The target is ribosome maturation factor RimM from Bacteroidales.

Target sequence: MILKSSVFPIGQVNKPHGVNGEMSFSFTSDIFDREAVPYFVFEIQGILVPFFLEEYRFKGSTTGLLKLEGVTTEEQARGFYGLTIYLPKKFLEKVETAEIELDYFAGFSLVDAEKGLLGVISEVDQTTENVLFVIPTKDDELLIPAGEEYIEDIDHEKKIIYVRLPEGLLDL

Starting binder: RYVRRKPEFTEEEKEEHPELFEGYEKFLEIRREAAKKGESFAETLRKLSREELRELYEGFEKAADAFYERLRRRR

In silico complex, binder last:
């Protein structure tokens, strides 16, 4: 299920266009084009429903024509009239992270405000939804969440990341 | 100019990563069945159990992520 808190609005469907399910839309952001977003999300009867984009074209600076996969008739297109177009917020996060690649931090020292030096990051684990700094220890590995809320400062010249981790995270 | 975003799966992808194709096809199948009954897709989704809906959306997301990565590489 798609949560309302996980999406943001970028425009709306104006009206059907033609007989083959195409529709006109307006938008306040062109991020869907810049980031090659593969689907739009609509709130329909109280739930968020995703639809893959088949194709679109711009008509003006803030308007266009849209074809959604599986919407092939004028009657089906009428069901979208006036609906807000949403995108998943994760596409905003991809734009933000494009400025700094996370594996860039391999080789940085991680320093906690209370515990001091935790070690040197050997890799950044991105195989799960949670990004983790991996710090080798004598017997095992220390896995530190790389959440923005924990990072206080980054010294790029000295290659140090200063963090303030929640109490208990390191009580192992 | 038209921009095409239609998802496509190669025969290699279907064979090596069947979960991507199956997730996409399951999503389309449910939408087709809703249309045959004269129901909206949202009405049909509401009738699914929480577990069925979670599995459907997980399959959709896997397919969407794979397709997104391919679109990025073509730029």
């Amino acid at each position: 299920m798609i949560l309302k808190s996980s999406v943001f609005p970028i425009g709306q469907v104006n009206k059907p266009h033609g007989v083959n399910g195409e529709m006109s839309f307006s938008f306040t952001s062109d991020i869907f084009d810049r980031e090659a977003v593969p689907y739009f999300v609509f709130e329909i009867q109280g739930i968020l429903v995703p639809f893959f984009l088949e194709e679109y074209r711009f008509k003006g600076s803030t308007t266009g024509l849209l074809k959604l996969e599986g919407v092939t008739t004028e009657e089906q297109a009428r069901g979208f009239y006036g609906l807000t177009i949403y995108l998943p917020k994760k596409f905003l996060e991809k734009v933000e992270t494009a400025e700094i690649e996370l594996d860039y931090f391999a080789g940085f020292s991680l320093v906690d405000a209370e515990k001091g030096l935790l070690g040197v990051i050997s890799e950044v684990d991105q195989t799960t939804e949670n990004v983790l700094f991996v710090i080798p220890t004598k017997d095992d590995e220390l896995l530190i969440p790389a959440g923005e809320e924990y990072i206080e400062d980054i010294d790029h010249e000295k290659k140090i990341i200063y963090v303030r981790l929640p109490e208990g995270l390191l009580d192992l | 100019r038209y921009v095409r975003r239609k998802p496509e799966f190669t025969e290699e992808e279907k064979e090596e990563h069947p979960e991507l194709f199956e997730g996409y096809e399951k999503f389309l199948e449910i939408r087709r069945e809703a249309a045959k009954k004269g129901e909206s897709f949202a009405e049909t989704l509401r009738k699914l159990s929480r577990e069925e809906l979670r599995e459907l959306y997980e399959g959709f997301e896997k397919a969407a992520d794979a397709f997104y990565e391919r679109l990025r590489r073509r730029r």

Every structure and outcome here is a computed prediction, untested at the bench.

## Design 1: A42L+A64L

The binder's Ala42, in helix 3, sat against target Ile44 and Ile47, and Ala64, in helix 4, against target Tyr39 and Phe52. Replacing both with leucine was predicted to be strongly deleterious. No reliable binding arrangement emerged, perhaps because one or both sites lacked room.

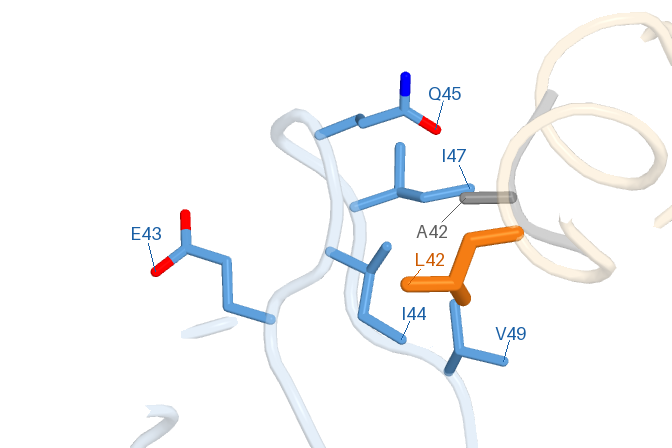
A42L laid onto the parent's pose near target Ile44 and Ile47, with the old side chain gray, the new one orange and target residues blue. Each close-up shows one of several predicted models, with close polar atoms joined by dashes; the text goes by what most predictions agree on, which may be fewer bonds.

## Design 2: R1L

The binder's first residue, Arg1, only grazed target Asp33, Tyr56, Arg57 and Phe58. Leucine here was predicted to be neutral. It merely brushed target Tyr56 and Arg57, suggesting that this tip contributed little.

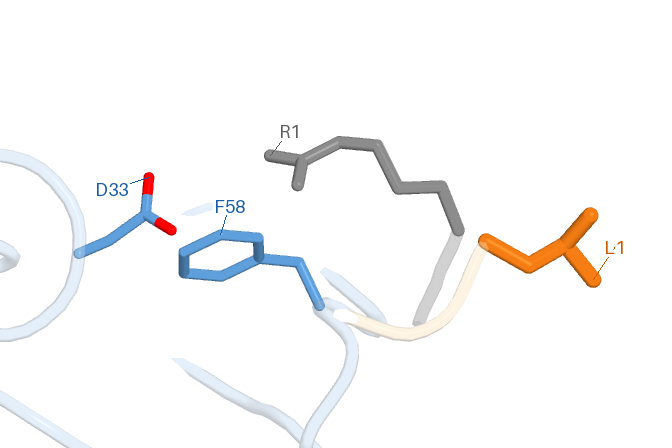
R1L with target Asp33 and Phe58.

## Design 3: Y57M+A64R

In helix 4, the binder's Tyr57 touched target Met1, Ile2 and Pro50 and hydrogen-bonded to the Leu48 backbone, while Ala64 faced target Tyr39 and Phe52. The prediction was severely deleterious, and the binder could not be placed with confidence. Methionine lacks tyrosine's ring and hydroxyl, and arginine is far larger than alanine, so either could have been responsible.

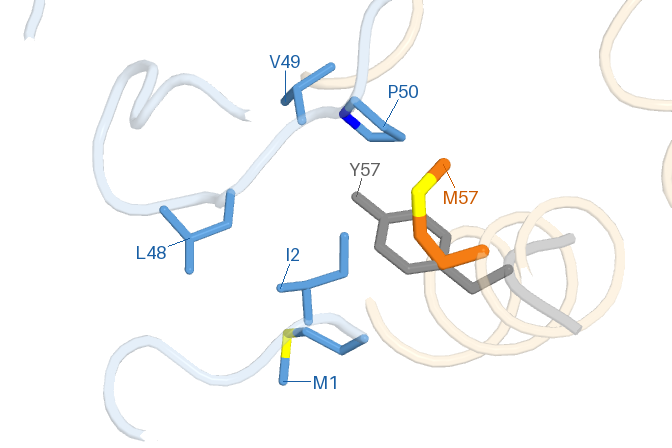
Y57M with target Met1, Ile2, Leu48 and Pro50.

## Design 4: Y2S+L71I

Tyr2, in the binder's opening loop, lay against target Glu55 and Arg57, hydrogen-bonding to the latter. Leu71, in helix 4, touched target Pro38. This pair came out neutral in the prediction. Ser2 hydrogen-bonded to target Glu55, and Ile71 just reached target Ala36. Neither original side chain seemed essential.

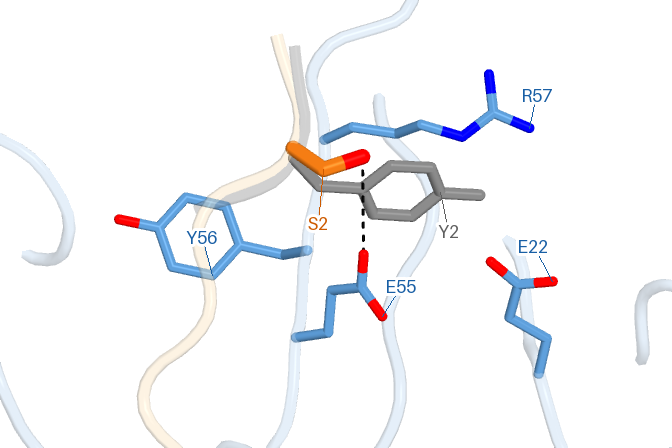
Y2S with target Glu55 and Arg57.

## Design 5: R31Q

From helix 2, the binder's Arg31 contacted target Phe51 and held target Glu69 through a salt bridge and a hydrogen bond to its backbone. Glutamine was predicted to be beneficial, and this design became the parent. Gln31 kept the Phe51 contact and the hydrogen bond but gave up the salt bridge. The charge was apparently dispensable, though the contacts do not explain the gain.

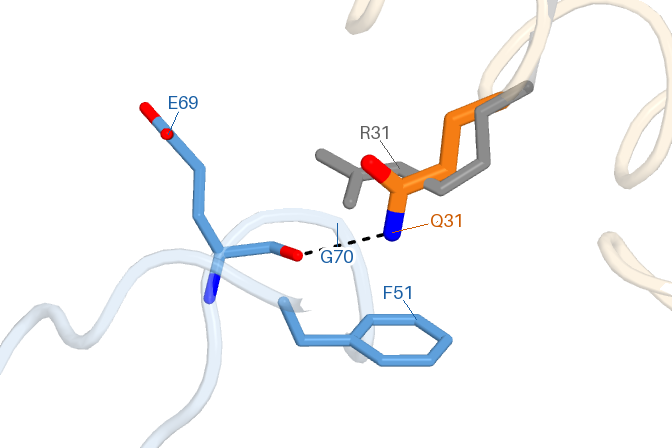
R31Q with target Phe51, Glu69 and Gly70.

## Design 6: Y2R+K6I

In the new parent's opening loop, Tyr2 lay along target Glu55, Tyr56 and Arg57 and hydrogen-bonded to Glu22. Lys6 formed a salt bridge with target Glu69. Together the replacements were predicted to be beneficial, and both were carried forward.

Arg2 paired with target Glu55, despite the like charge of target Arg57 nearby. Ile6 nestled against target Phe52, Leu53, Glu54 and Glu69. Covering that partly hydrophobic patch may have been worth more than lysine's exposed salt bridge, but neither replacement can take the credit alone.

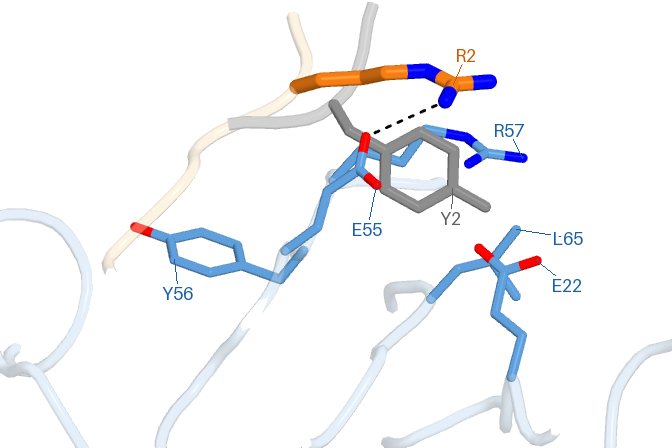
Y2R with target Glu22, Glu55 and Arg57.

## Design 7: A35M+Y68W

The binder's Ala35, in helix 2, hardly reached target Gln76. Tyr68, in helix 4, hydrogen-bonded to target Glu35 and touched Ala36, Pro38, Phe91 and Lys94. The predicted effect was deleterious. Met35 did settle against target Gln76, but Trp68 lost target Ala36 and Lys94, and its hydrogen bond went to the Glu35 backbone. The larger ring may have fitted less well, although methionine could share the blame.

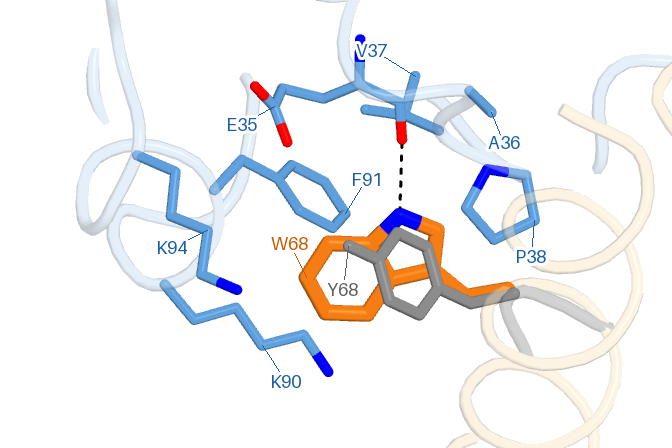
Y68W with target Glu35, Pro38, Phe91 and Lys94.

## Design 8: R5I+A42Q

Arg5, in the binder's opening loop, hydrogen-bonded to the target backbone at Phe32, Asp33, Glu35 and Val37, and also to Tyr56. The binder's Ala42 sat against target Ile44, Gln45 and Ile47. This combination was predicted to be highly deleterious.

Ile5 still touched target Pro38, Leu53 and Tyr56, but its side chain could not donate hydrogen bonds. Gln42 retained only target Ile44. Both the lost polar network and the added bulk were plausible causes.

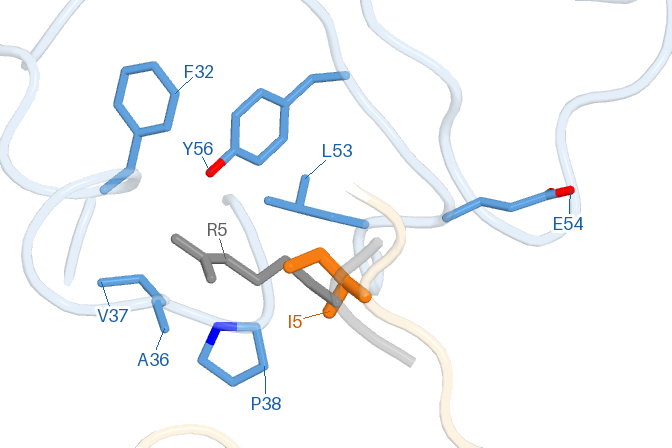
R5I with target Phe32, Val37, Pro38 and Tyr56.

## Design 9: D65E

Asp65, in the binder's helix 4, made a salt bridge with target Lys90. Lengthening it to glutamate was neutral by prediction. Notice that Glu65 scarcely reached the lysine, so that bridge probably mattered little.

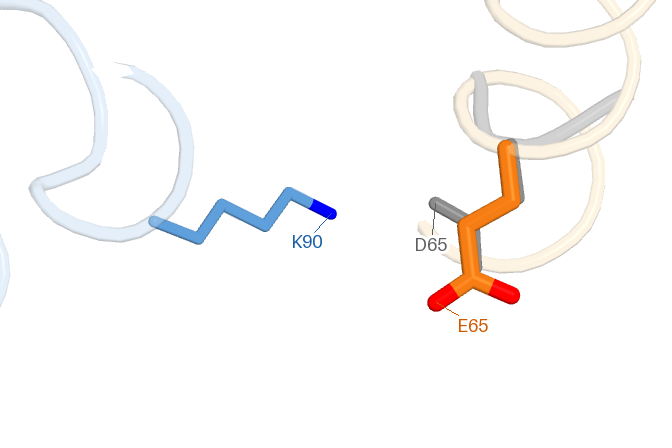
D65E with target Lys90.

## Design 10: A64Y

Here the binder's Ala64, resting on target Tyr39 and Phe52, changed by itself. Tyrosine was predicted to be strongly deleterious. It kept target Tyr39 but left Phe52 for Lys90 and Phe91, and contacts shifted elsewhere too. The likely reading is that helix 4 lay too close to the target to admit a ring.

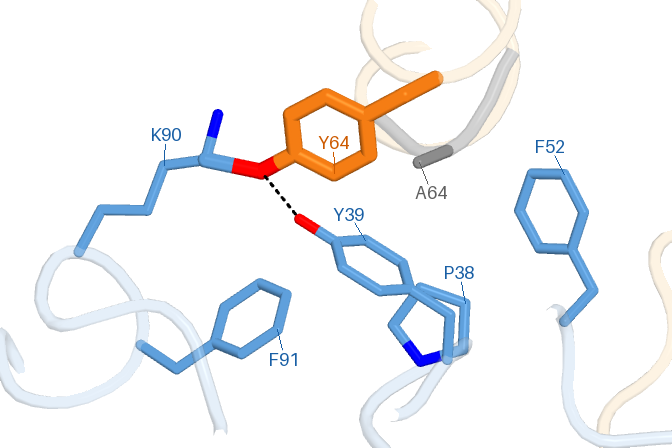
A64Y with target Tyr39, Phe52, Lys90 and Phe91.

## Design 11: A42L

Leucine now replaced only the binder's Ala42, the neighbor of target Ile44, Gln45 and Ile47. The result was a large deleterious effect in the prediction. Leu42 kept target Ile44 but otherwise met Phe51, Gly79 and Phe80, while binder Arg5 lost hydrogen bonds far away. Extra bulk seems to have displaced the binder, even though leucine suits a hydrophobic surface chemically.

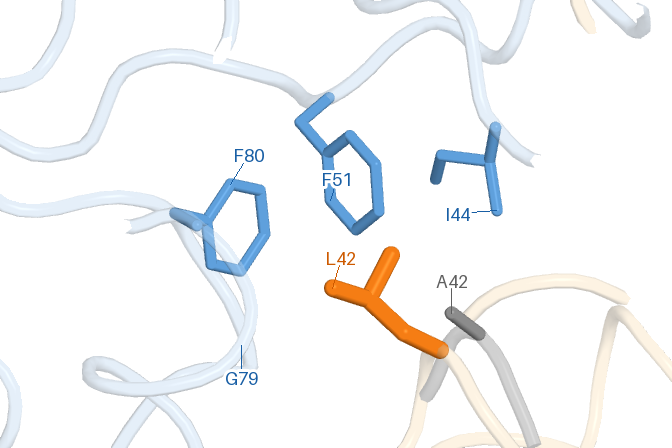
A42L with target Ile44, Phe51, Gly79 and Phe80, the old binder laid onto the new pose.

## Design 12: Y24N+A64G

The binder's Tyr24, in helix 2, touched target Phe52 and hydrogen-bonded to Glu69, and Ala64 met target Tyr39 and Phe52. Shrinking both was predicted to be deleterious. Asn24 preserved the hydrogen bond and the Phe52 contact, but Gly64 only skimmed the target. Glycine removes a packing methyl group and tends to destabilize helices, although losing the tyrosine ring may also have mattered.

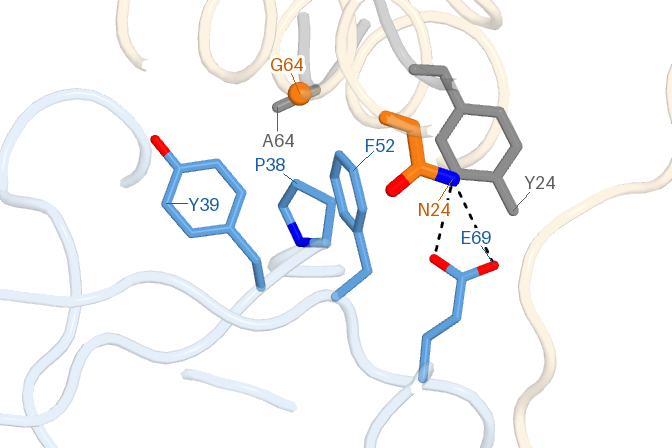
Y24N+A64G with target Tyr39, Phe52 and Glu69.

## Design 13: F41Y+A64D

Phe41, in the binder's helix 3, covered target Val49 and Phe51, while Ala64 lay against target Tyr39 and Phe52. The model rated this pair strongly deleterious. Tyr41 added a hydrogen bond to the target's Pro50 backbone. Asp64 hydrogen-bonded to target Tyr39 and paired with Lys90, but abandoned Phe52. The new polar bonds may have come at the cost of a snug hydrophobic fit.

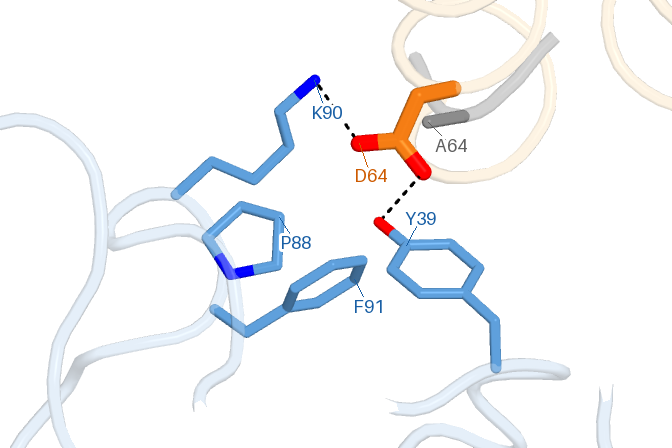
A64D with target Tyr39, Lys90 and Phe91, the old binder laid onto the new pose.

## Design 14: I6S+Q31W

The binder's Ile6 touched target Phe52, Leu53, Glu54 and Glu69, and Gln31 hydrogen-bonded to that glutamate's backbone. These replacements were predicted to be very deleterious. Ser6 hydrogen-bonded to target Glu69 but let go of Phe52 and Leu53. Trp31 spread over target Phe51, Gly70, Val71, Gln76 and Phe80. Its broader contact could have failed to compensate for serine, or could itself have disturbed the fit.

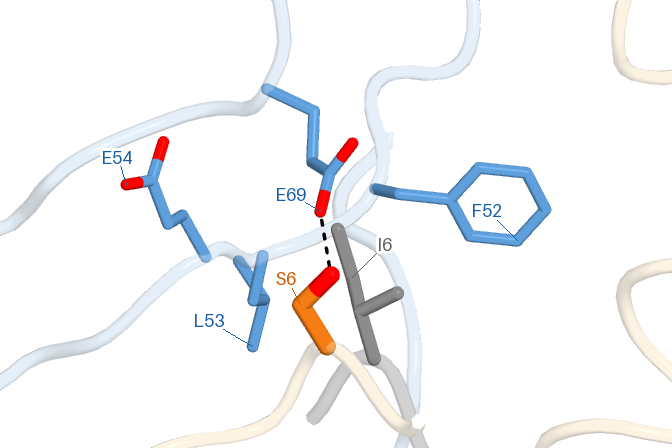
I6S with target Phe52, Leu53, Glu54 and Glu69.

## Design 15: L28D+A63N

Leu28, in the binder's helix 2, leaned on target Glu69, and Ala63, in helix 4, lightly touched target Phe52. A sharply deleterious effect was predicted, with no dependable placement of the binder. Aspartate could have repelled the target glutamate, and both new residues form helices less readily than the originals.

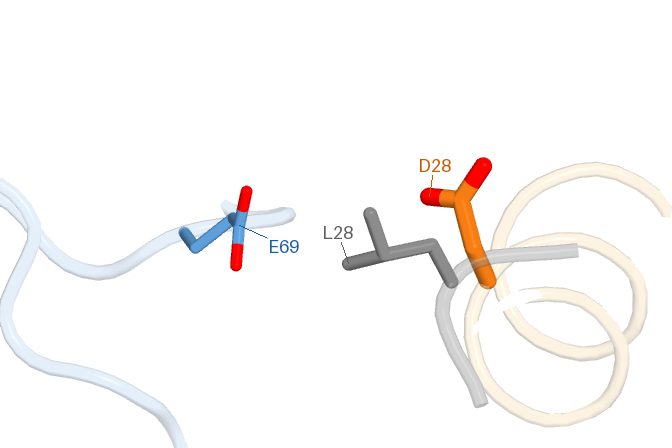
L28D with target Glu69.

## Design 16: R46P

In helix 3, the binder's Arg46 hydrogen-bonded to the backbone of target Gln45 and lay against Ile47. Proline was predicted to be strongly deleterious. The hydrogen bond vanished and the Ile47 contact became slight. Lacking a backbone NH, proline may also have distorted the helix.

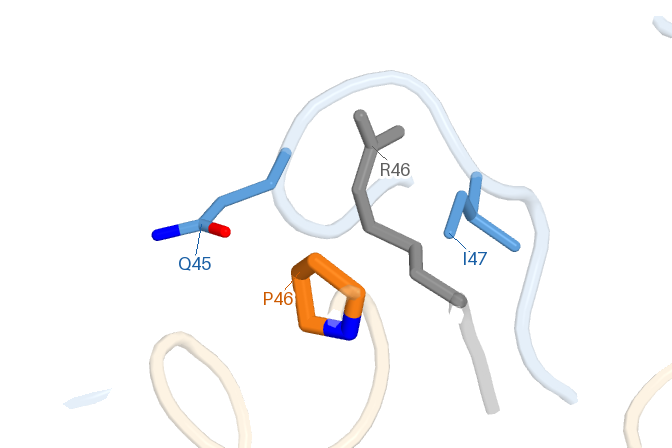
R46P with target Gln45 and Ile47.

## Design 17: V3M+F41I

Val3, in the binder's opening loop, touched target Tyr56 and hydrogen-bonded to it backbone to backbone. The binder's Phe41 rested on target Val49 and Phe51. The pair was predicted to be beneficial, and both were kept.

Met3 and Ile41 preserved those same contacts. Elsewhere, binder Arg4 and Arg5 gained salt bridges with target Glu55 and Asp33, respectively, while some other polar contacts lapsed. A subtly better fit is possible, but the contacts do not single out either replacement.

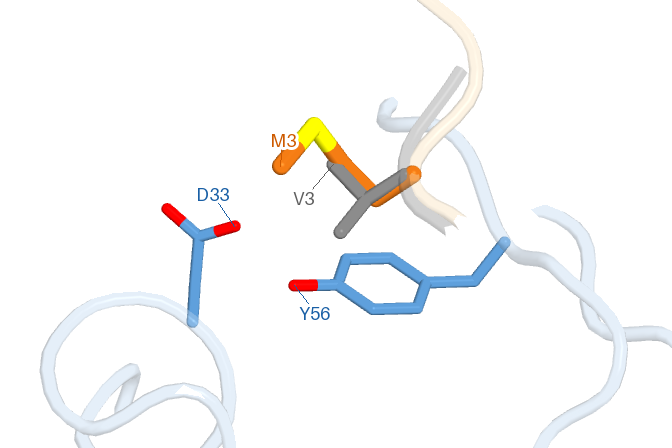
V3M with target Asp33 and Tyr56.

## The resulting binder

Design 17 was the best overall. It carried Y2R+V3M+K6I+R31Q+F41I and was predicted to be far better than the start, with a confidently modelled interface.

Final binder: RRMRRIPEFTEEEKEEHPELFEGYEKFLEIQREAAKKGESIAETLRKLSREELRELYEGFEKAADAFYERLRRRR

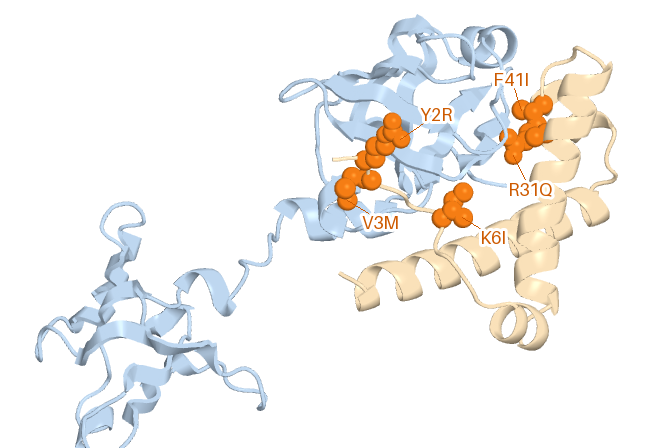
The final complex, with the target pale blue, the binder pale orange and side chains differing from the start as orange spheres.

So what does RimM want from a binder? The predictions favor hydrophobic cover for the target stretch from Ile44 to Phe52 and for nearby Pro38 and Tyr39. The binder supplied this with Ile6, Ile41 and Leu45, the rings of Tyr24, Phe27, Tyr57, Phe60 and Tyr68, and alanines at 42 and 64. Some of these were never varied, so their role rests on modelled contacts alone.

Around that core, the predictions favor hydrogen bonds to the target backbone, made by binder Met3's main chain and by Arg5, Gln31, Arg46 and Tyr57. Binder positions 1, 2, 65 and 71 appeared tolerant, and the salt bridges from positions 6, 31 and 65 dispensable.

Above all, the predictions argue against enlarging binder Ala42 or Ala64, and against proline at 46. More tentatively, since these came in pairs, they discourage glycine at 64, aspartate at 28, and giving up Arg5, Ile6, Tyr57 or Tyr68.